The target is the hydrolase TatD from Parcubacteria group bacterium CG23_combo_of_CG06-09_8_20_14_all_35_6, and the sequence used may be only one domain of it. The site combines the target's N-terminal stretch with an adjoining helix that carries both acidic and hydrophobic side chains.

Target sequence: MRGVIHCFTGNIEQAREYLDLGLYLGFNGIIFKNIQGINWQEIILKAPLDRILIETDSPYLTPPMAGVARNEPIFVKYVAQEIAKIKKLSYEEVTVQTTKNAQVLFNI

Starting binder, a 116-residue nanobody (VHH): EVQLVESGGGQVETGGSLRLSCQASGSLSDLKLMAWFRQRPGKEREFVATIMIEDGASTYGSSVKGRFTISRDNAKSTVYLQMNSLKPEDTAVYYCYARRGSGKSWGQGTQVTVSS

Modelled complex:
Amino acid sequence: MRGVIHCFTGNIEQAREYLDLGLYLGFNGIIFKNIQGINWQEIILKAPLDRILIETDSPYLTPPMAGVARNEPIFVKYVAQEIAKIKKLSYEEVTVQTTKNAQVLFNI
Amino acid sequence: EVQLVESGGGQVETGGSLRLSCQASGSLSDLKLMAWFRQRPGKEREFVATIMIEDGASTYGSSVKGRFTISRDNAKSTVYLQMNSLKPEDTAVYYCYARRGSGKSWGQGTQVTVSS
């Protein structure tokens, strides 16, 4: 079963339904936005690390630490750092697993 | 249990369009989501599109984004997949999926064949 929810922007119930469908959840800089009804910490904790992708295909979402108007490929680092912080894992653990997830999903 | 019946498959030339229908038994309001999957020759079943019934939130597989649109008609208990700009690699059996609570239901599938 293959598929990904790109730039996931939803609540915990939507995240659960997509994960139960067997989909991967893609996260980008949207996780730094305060959106009513969305608890990013709860969502990221709920999502198994082996179902998470870190994405660069949303160039209009800038992590707050970057100080620029648009999302650049280097800003994937900030998303990975936030996921690692929330899950209480090392940056390396997150990047290794999410890279492996992409290789599995896209056969690369 | 939810019964799902797909229709609208067929043969079409590259660049053409088809609209698939999936009629569900009972009301769509009893469902959390509906989705389309497909199985291309020699491949695993893969995600195509999904729609959350409550608010209509939709998402798509990367290979079909921008070409396919999922929608619903609650009055007819039906979910649609509008497939535009079809390519030979879209040739597959297309399956409707629905979820009610923890129960998962699949349709029988409808064949889509896109010729060069």
């Amino acid at each position: 079963m293959r598929g990904v929810i790109h730039c996931f922007t939803g609540n915990i119930e939507q995240a659960r339904e997509y994960l139960d469908l067997g989909l991967y959840l893609g996260f980008n800089g949207i996780i730094f936005k305060n959106i009513q009804g969305i608890n990013w910490q709860e969502i990221i904790l709920k999502a198994p690390l082996d179902r998470i992708l870190i994405e660069t295909d949303s160039p209009y979402l800038t992590p707050p630490m970057a100080g620029v108007a648009r999302n650049e490929p280097i800003f994937v680092k900030y998303v990975a750092q936030e996921i690692a912080k929330i899950k209480k894992l090392s940056y390396e653990e997150v990047t290794v697993q999410t890279t492996k997830n992409a290789q599995v999903l896209f056969n690369i | 249990e939810v019964q799902l019946v797909e229709s609208g498959g067929g043969q079409v030339e590259t660049g053409g369009s088809l609209r698939l229908s999936c009629q569900a038994s009972g009301s769509l309001s009893d469902l959390k989501l509906m989705a389309w999957f497909r199985q291309r020759p020699g491949k695993e079943r893969e995600f195509v599109a999904t729609i959350m019934i409550e608010d209509g939130a939709s998402t798509y597989g990367s290979s079909v984004k921008g070409r396919f649109t999922i929608s619903r008609d609650n009055a007819k208990s039906t979910v649609y997949l509008q497939m535009n700009s079809l390519k030979p690699e879209d040739t597959a059996v297309y399956y409707c999926y629905a979820r009610r609570g923890s129960g998962k239901s699949w349709g029988q599938g409808t064949q889509v064949t896109v010729s060069s």

Residues are numbered sequentially along each chain, without an antibody numbering scheme. All structures and binding outcomes here are computational estimates, and none has been measured.

In the starting model, the binder's CDRs face the helix, meeting the target's Gln14, Glu17, Tyr18, Asp20 and Leu21. The binder's framework residues Phe37, Phe47 and Trp106 lie against the target's N-terminus. Each mutant is made from, and compared with, the best design so far, called the parent sequence.

The swap L33Y in CDR1 gives a predicted loss of affinity. The binder's Leu33 rests against the target's Glu17 and Leu21, and with tyrosine there the complex cannot be modelled reliably. The larger, more rigid side chain may be hard to accommodate in this parent's interface.

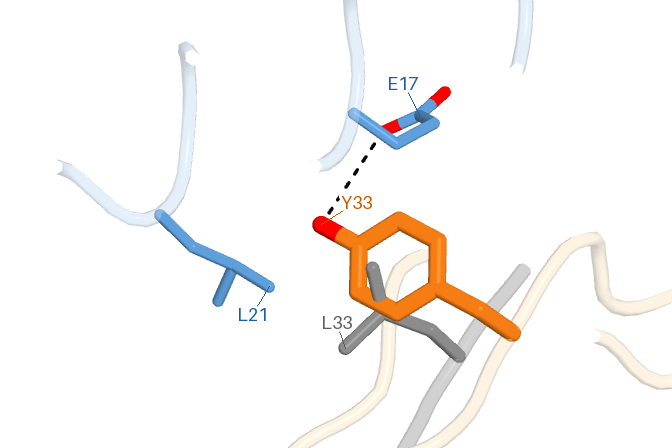
L33Y is shown with the old side chain in gray, the new one in orange, and the target's Glu17 and Leu21 in blue. Each close-up shows one of several predicted models, with close polar atoms joined by dashes; only those that persist from model to model count as bonds in the text.

With R99N in CDR3, predicted affinity decreases. The binder's Arg99 forms salt bridges with the target's Glu17 and Asp20. Asparagine is shorter and neutral, so it probably cannot replace that pairing, although the mutant yields no dependable structure to check.

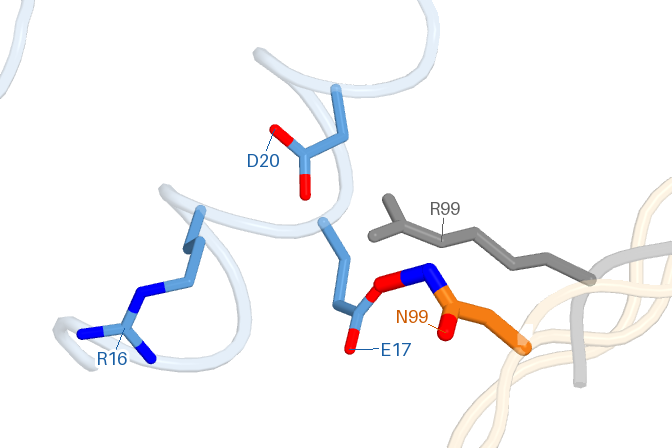
R99N is shown beside the target's Arg16, Glu17 and Asp20.

R99G removes the same side chain altogether, and predicted affinity is lower. Glycine offers nothing to the target's Glu17 and Asp20, and it may also loosen CDR3. Where this mutant sits on the target is uncertain.

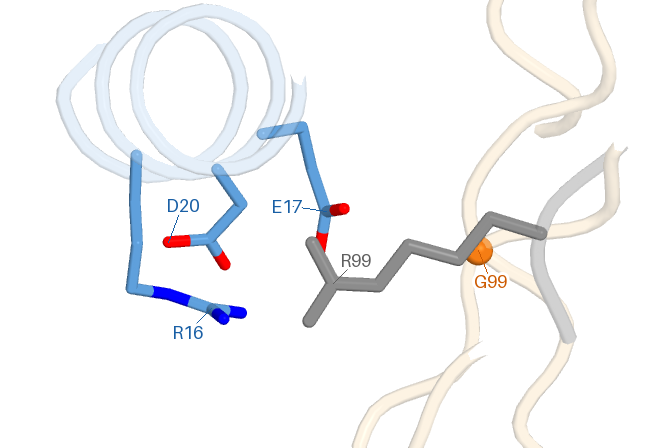
The R99G site appears with target residues Arg16, Glu17 and Asp20.

The K104R mutant, also in CDR3, leaves predicted affinity about the same. The binder's Lys104 only grazes the target's Asp20, and arginine does likewise. Exchanging one positive side chain for another at the rim seems to matter little, and the parent sequence keeps lysine.

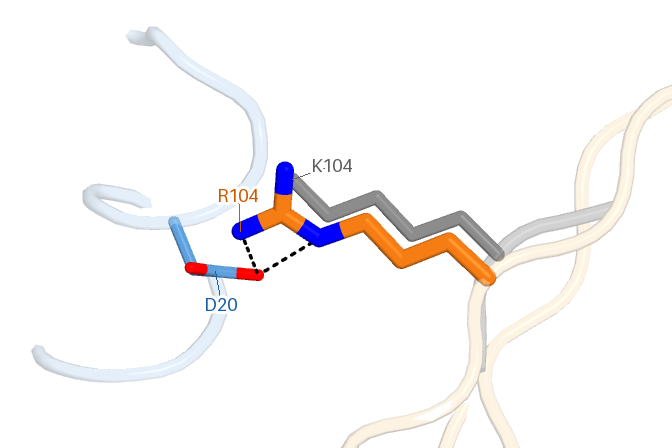
K104R is drawn near the target's Asp20.

Histidine in CDR1, L33H, brings a predicted loss. The mutant has no trustworthy placement, so its contacts are unknown. A polar ring may be a poor substitute for leucine against the target's Leu21 and the carbon portion of its Glu17.

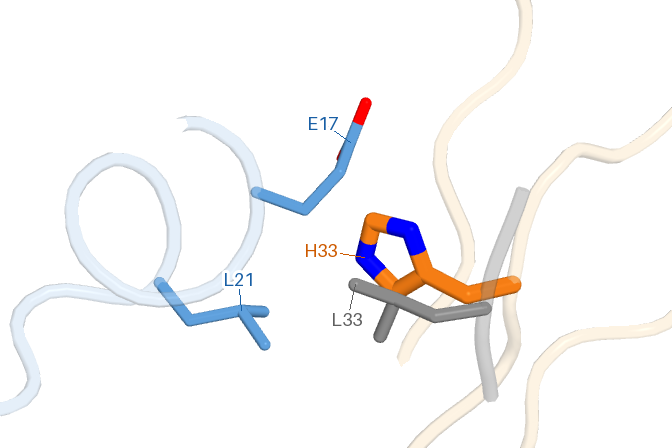
L33H is shown with the target's Glu17 and Leu21.

For Y97D, at the base of CDR3, predicted affinity is lower. The binder's Tyr97 lies against the target's Leu21, while the mutant settles into no clear binding arrangement. Aspartate likely costs a hydrophobic contact and brings a negative charge toward an already acidic helix.

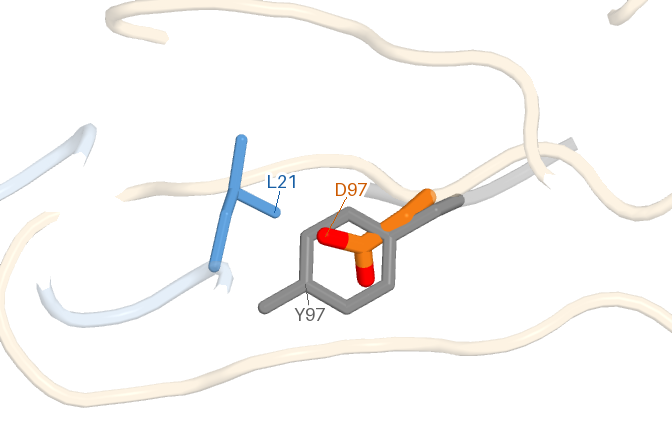
Y97D appears next to the target's Leu21.

The R99H swap decreases predicted affinity. Histidine is shorter than arginine and mostly uncharged at neutral pH, so it is unlikely to sustain the salt bridges to the target's Glu17 and Asp20. The modelled complex is too uncertain to confirm this.

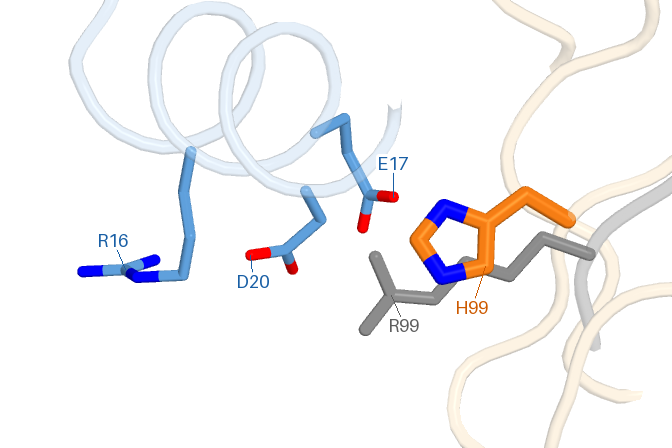
R99H is drawn with the target's Arg16, Glu17 and Asp20.

A57S in CDR2 makes no appreciable difference to predicted affinity. The binder's Ala57 just brushes the target's Gln14, and serine adds a hydrogen bond to it. Such a bond may do little more than replace one with water, and the swap is not carried forward.

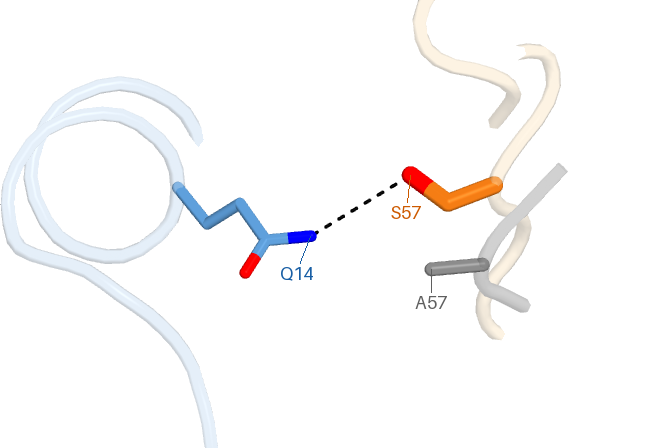
A57S is shown beside the target's Gln14.

T50K, also in CDR2, produces a predicted loss. The binder's compact Thr50 sits against the target's Tyr18, and the lysine mutant cannot be placed with any certainty. A long, charged side chain probably fits badly on this largely hydrophobic part of the target.

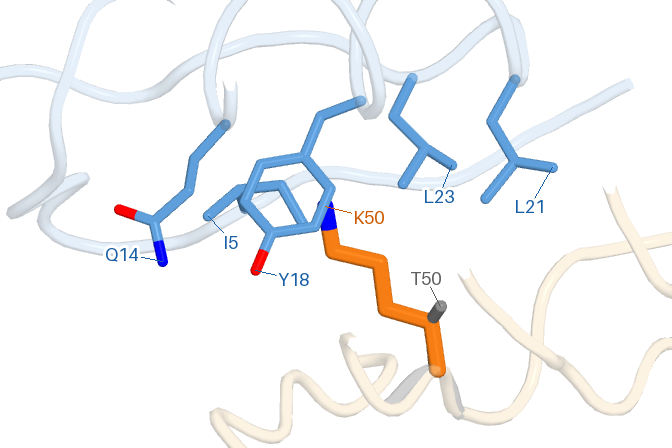
The T50K mutant is laid onto the earlier design's pose, with the target's Ile5, Gln14, Tyr18, Leu21 and Leu23.

When R99Y puts a tyrosine into CDR3, predicted affinity decreases. Tyrosine has length and a hydrogen-bonding hydroxyl, but lacks the charge that pairs arginine with the target's Glu17 and Asp20. No reliable complex emerges, and the result suggests that bulk is no substitute for that charge.

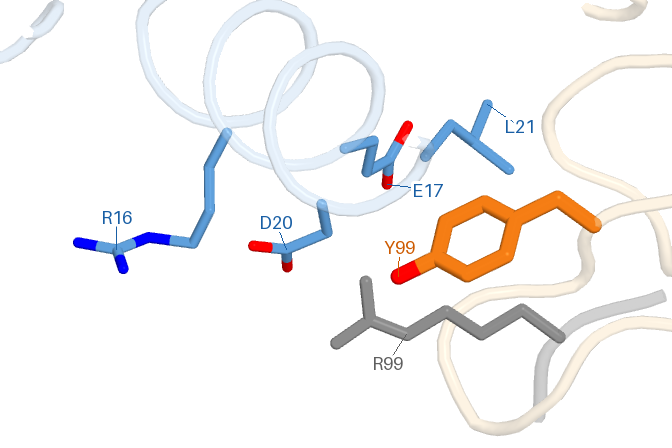
R99Y appears with the target's Arg16, Glu17, Asp20 and Leu21.

R99F likewise gives a predicted loss, again without a well-defined bound structure. Phenylalanine presents a nonpolar ring where arginine meets the target's carboxylates, which fits the same reading. The starting design is still the parent sequence.

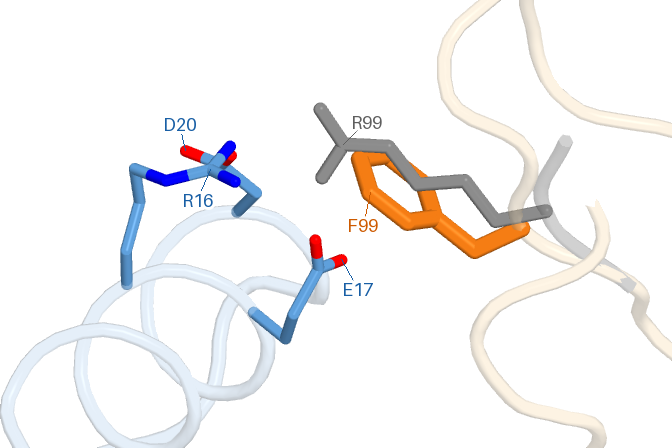
The R99F mutant is overlaid on the earlier design's pose, near the target's Arg16, Glu17 and Asp20.

The M52W swap in CDR2 gives a large predicted gain. The binder's Met52 lies across the target's Gln14, Glu17 and Tyr18. Tryptophan keeps those contacts and adds a hydrogen bond to Tyr18, and its broad, rigid ring plausibly covers the helix better than a flexible methionine.

The framework shifts too: the binder's Phe37, Glu44 and Arg45 pick up the target's Leu23, Arg2 and Met1, respectively, while the binder's Leu33 leaves the target's Leu21. Some of the gain may come from this reseating. The mutant becomes the parent sequence.

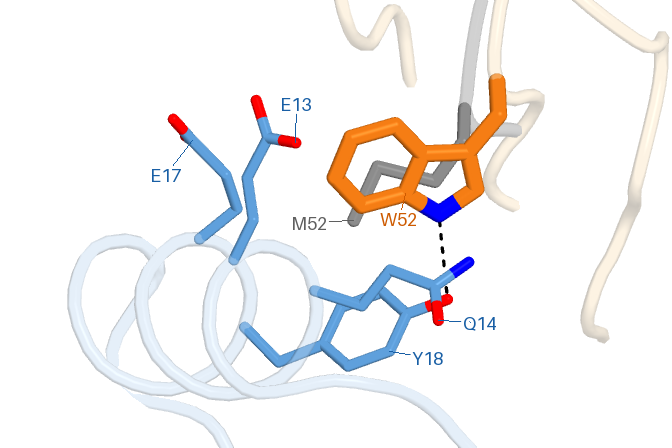
M52W is shown with the target's Glu13, Gln14, Glu17 and Tyr18.

With T59V in CDR2, predicted affinity is essentially unchanged. Valine is close to threonine in shape and touches the target's Ile5 as before, so the hydroxyl appears dispensable. The binder's Leu33 and Arg99 gain packing against the target's Glu17, and the binder's Phe37 loses the target's Leu23. Valine is not adopted.

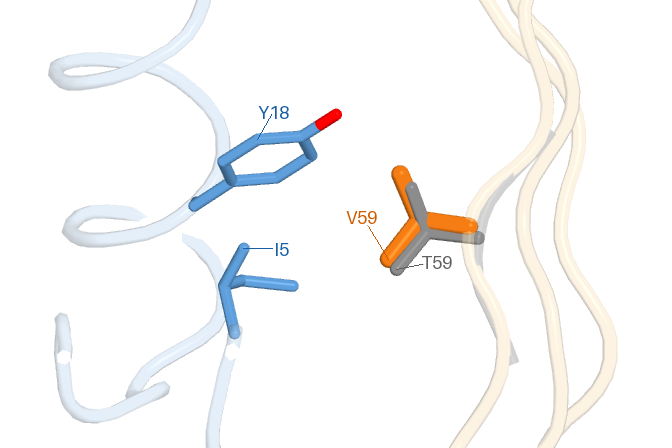
T59V is drawn beside the target's Ile5 and Tyr18.

For the R99M mutant, predicted affinity is lower. In the current parent sequence, Arg99 makes a salt bridge with the target's Asp20, whereas methionine leans on the target's Glu17. Since methionine is also long and flexible, the missing charge is the likely cause, and arginine stays.

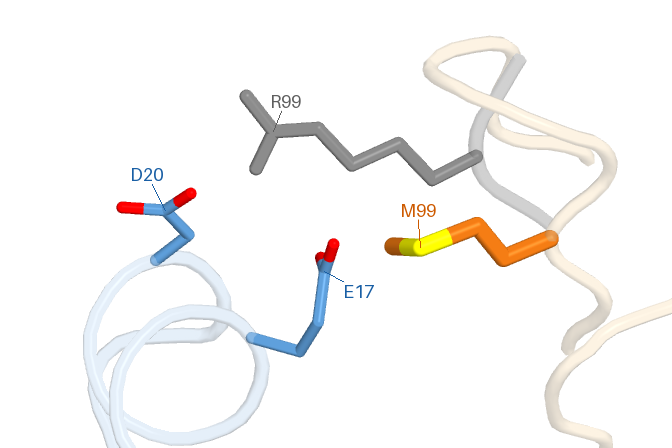
R99M appears with the target's Glu17 and Asp20.

T59W increases predicted affinity. Where the binder's Thr59 reaches only the target's Ile5, tryptophan also contacts Phe8, Gly10, Gln14 and Tyr18 and hydrogen-bonds to Thr9. The indole seems to fill the space between the target's N-terminal loop and its helix, which neither threonine nor valine can span.

Elsewhere, the binder's Leu33 now touches the target's Tyr18, and the hydrogen bond to that tyrosine passes from the binder's Trp52 to its Thr50. The binder's Phe47 gains the target's Val4, while the binder's Arg99 gives up its salt bridge to the target's Asp20, a cost the new packing apparently outweighs. The parent sequence now carries M52W and T59W.

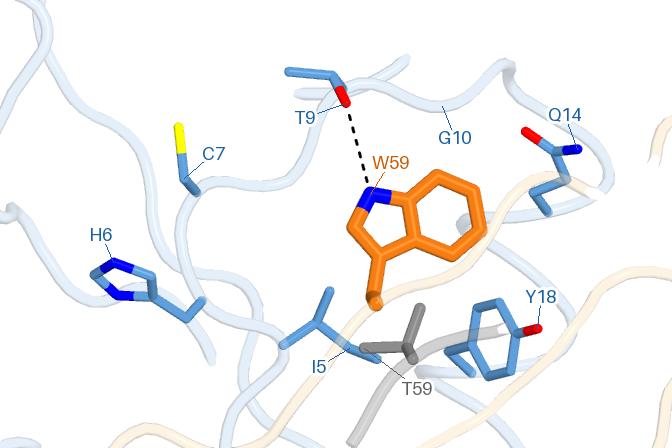
T59W is shown among the target's Ile5, His6, Cys7, Thr9, Gly10, Gln14 and Tyr18.

W52F leads to a large predicted loss. The binder's Trp52 covers the target's Glu13, Gln14, Glu17 and Tyr18, and with phenylalanine no convincing complex forms in the model. Because Trp52 no longer hydrogen-bonds to Tyr18 in this parent, its value probably lies mainly in the size and shape of the indole. Tryptophan is retained.

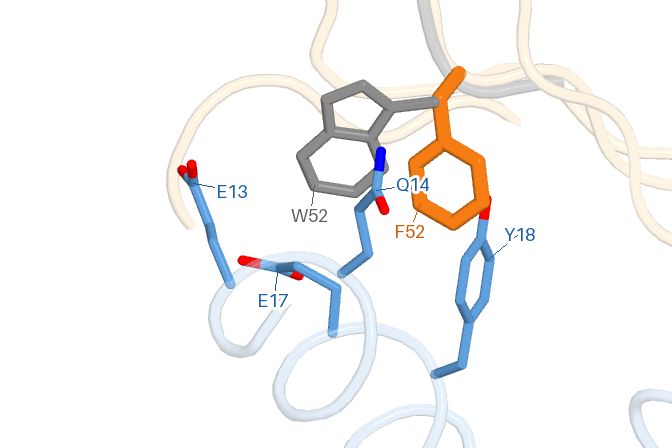
The W52F mutant is laid onto the earlier design's pose, with the target's Glu13, Gln14, Glu17 and Tyr18.

L33Y, now made in the parent sequence carrying Trp52 and Trp59, gives a predicted gain. Here the binder's Leu33 touches only the target's Tyr18, whereas tyrosine stretches across Glu17, Tyr18 and Leu21. The same swap is a predicted loss in the starting design, so its effect depends on its surroundings. The tryptophans may seat the binder so that the ring has room, though neither is tested alone with this swap. L33Y joins the parent sequence.

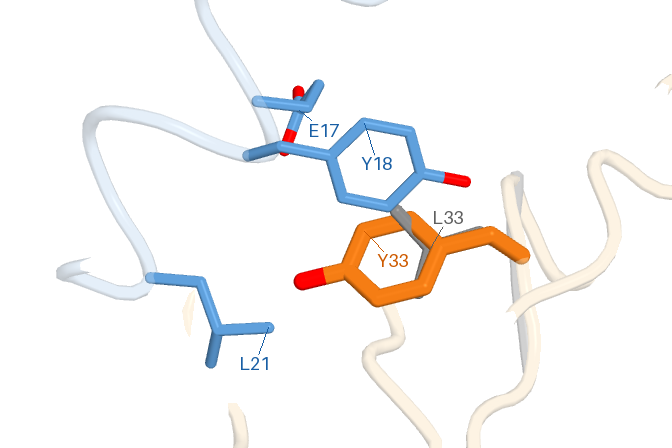
L33Y is drawn with the target's Glu17, Tyr18 and Leu21.

With E54G in CDR2, predicted affinity decreases. Neither glutamate nor glycine holds a steady contact with the target, so direct contacts do not explain the result. Added loop flexibility near the binder's Trp52 is one possibility.

The binder's Lys32 and Tyr33 lose packing on the target's Glu17 and Tyr18, respectively, and the binder's Glu44 loses a salt bridge to the target's Arg2. Hydrogen bonds appear from Tyr33 to the target's Glu17 and from Trp52 to its Tyr18, and the binder's Arg45 meets the target's Met1. The parent sequence keeps Glu54.

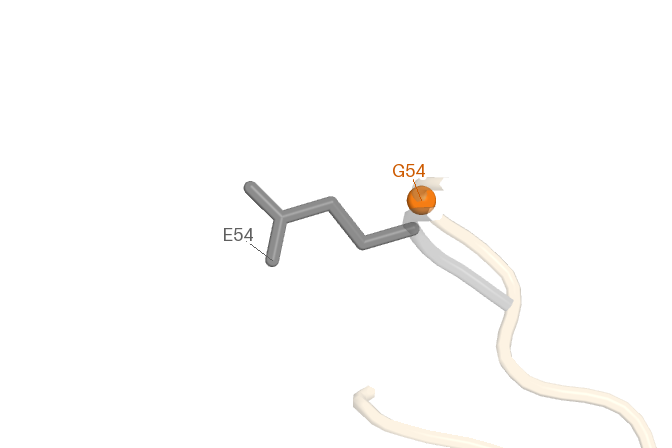
E54G is shown with no target residue close enough to be drawn.

The W59T swap restores the original threonine, and predicted affinity is much lower. The binder's Trp59 contacts the target's Ile5, Phe8, Thr9, Gly10, Gln14 and Tyr18, but threonine keeps only Ile5 and lacks the hydrogen bond to Thr9. The binder's Lys32, Tyr33 and Phe47 also lose packing on the target's Glu17, Tyr18 and Val4, respectively. The binder's Arg99 and Lys104 gain salt bridges to the target's Asp20, and its Arg45 reaches the target's Met1, but these apparently cannot make up for the indole. The swap is discarded.

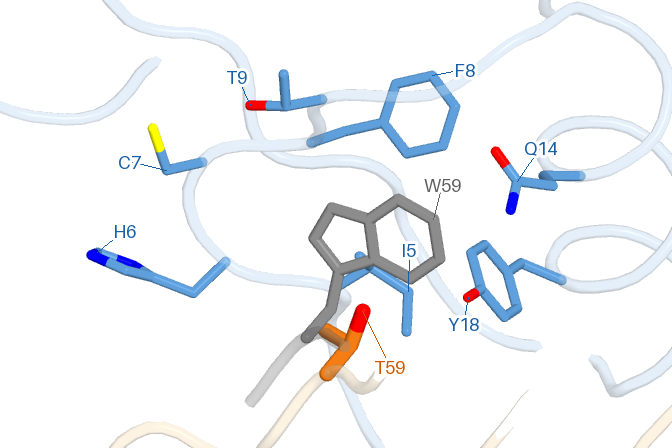
W59T appears with the target's Ile5, His6, Cys7, Phe8, Thr9, Gln14 and Tyr18.

The best design overall carries L33Y, M52W and T59W. Its predicted affinity is far higher than that of the starting design, and its interface is modelled with confidence.

Final sequence: EVQLVESGGGQVETGGSLRLSCQASGSLSDLKYMAWFRQRPGKEREFVATIWIEDGASWYGSSVKGRFTISRDNAKSTVYLQMNSLKPEDTAVYYCYARRGSGKSWGQGTQVTVSS

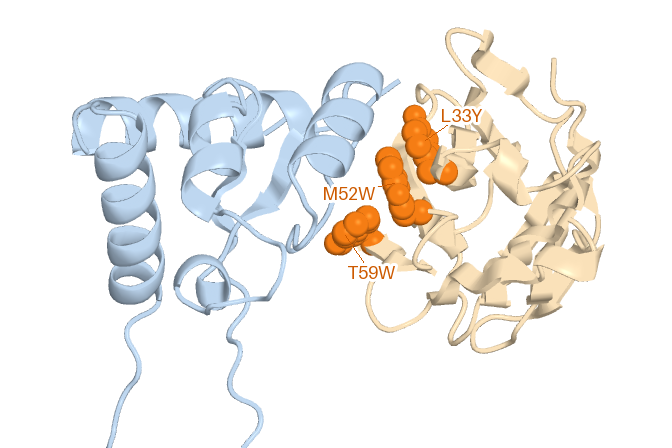
The whole final complex shows the target in pale blue, the binder in pale orange, and the side chains changed by L33Y, M52W and T59W as orange spheres.

For this target, the predictions favor large aromatic side chains gathered around its Tyr18. Binder position 52 does best with tryptophan lying across the helix, well ahead of methionine or phenylalanine. Position 59 favors another tryptophan, linking the helix to the target's loop and hydrogen-bonding to Thr9. With these in place, tyrosine at position 33 extends the coverage to the target's Leu21. The binder's small Thr50 and aromatic Tyr97 complete this core.

Around it, the binder's Lys32 pairs with the target's Glu13 and Glu17, and the binder's Asp55 hydrogen-bonds to the target's Gln14. The framework holds the target's N-terminal stretch through packing by Phe37, Phe47 and Trp106, a salt bridge from Glu44, and backbone hydrogen bonds from Arg45, Phe47 and Tyr60, although no swap tests these residues. Arginine is preferred at binder position 99 over every replacement tried, even though its salt bridges are absent from the final model.

The predictions argue against lysine at binder position 50, aspartate at 97, glycine at 54 and smaller side chains at 52 or 59, and against histidine or tyrosine at 33 in the starting background. Conservative swaps at 57 and 104 change little. What they favor most is broad, close-fitting aromatic contact with the helix and the loop beside it.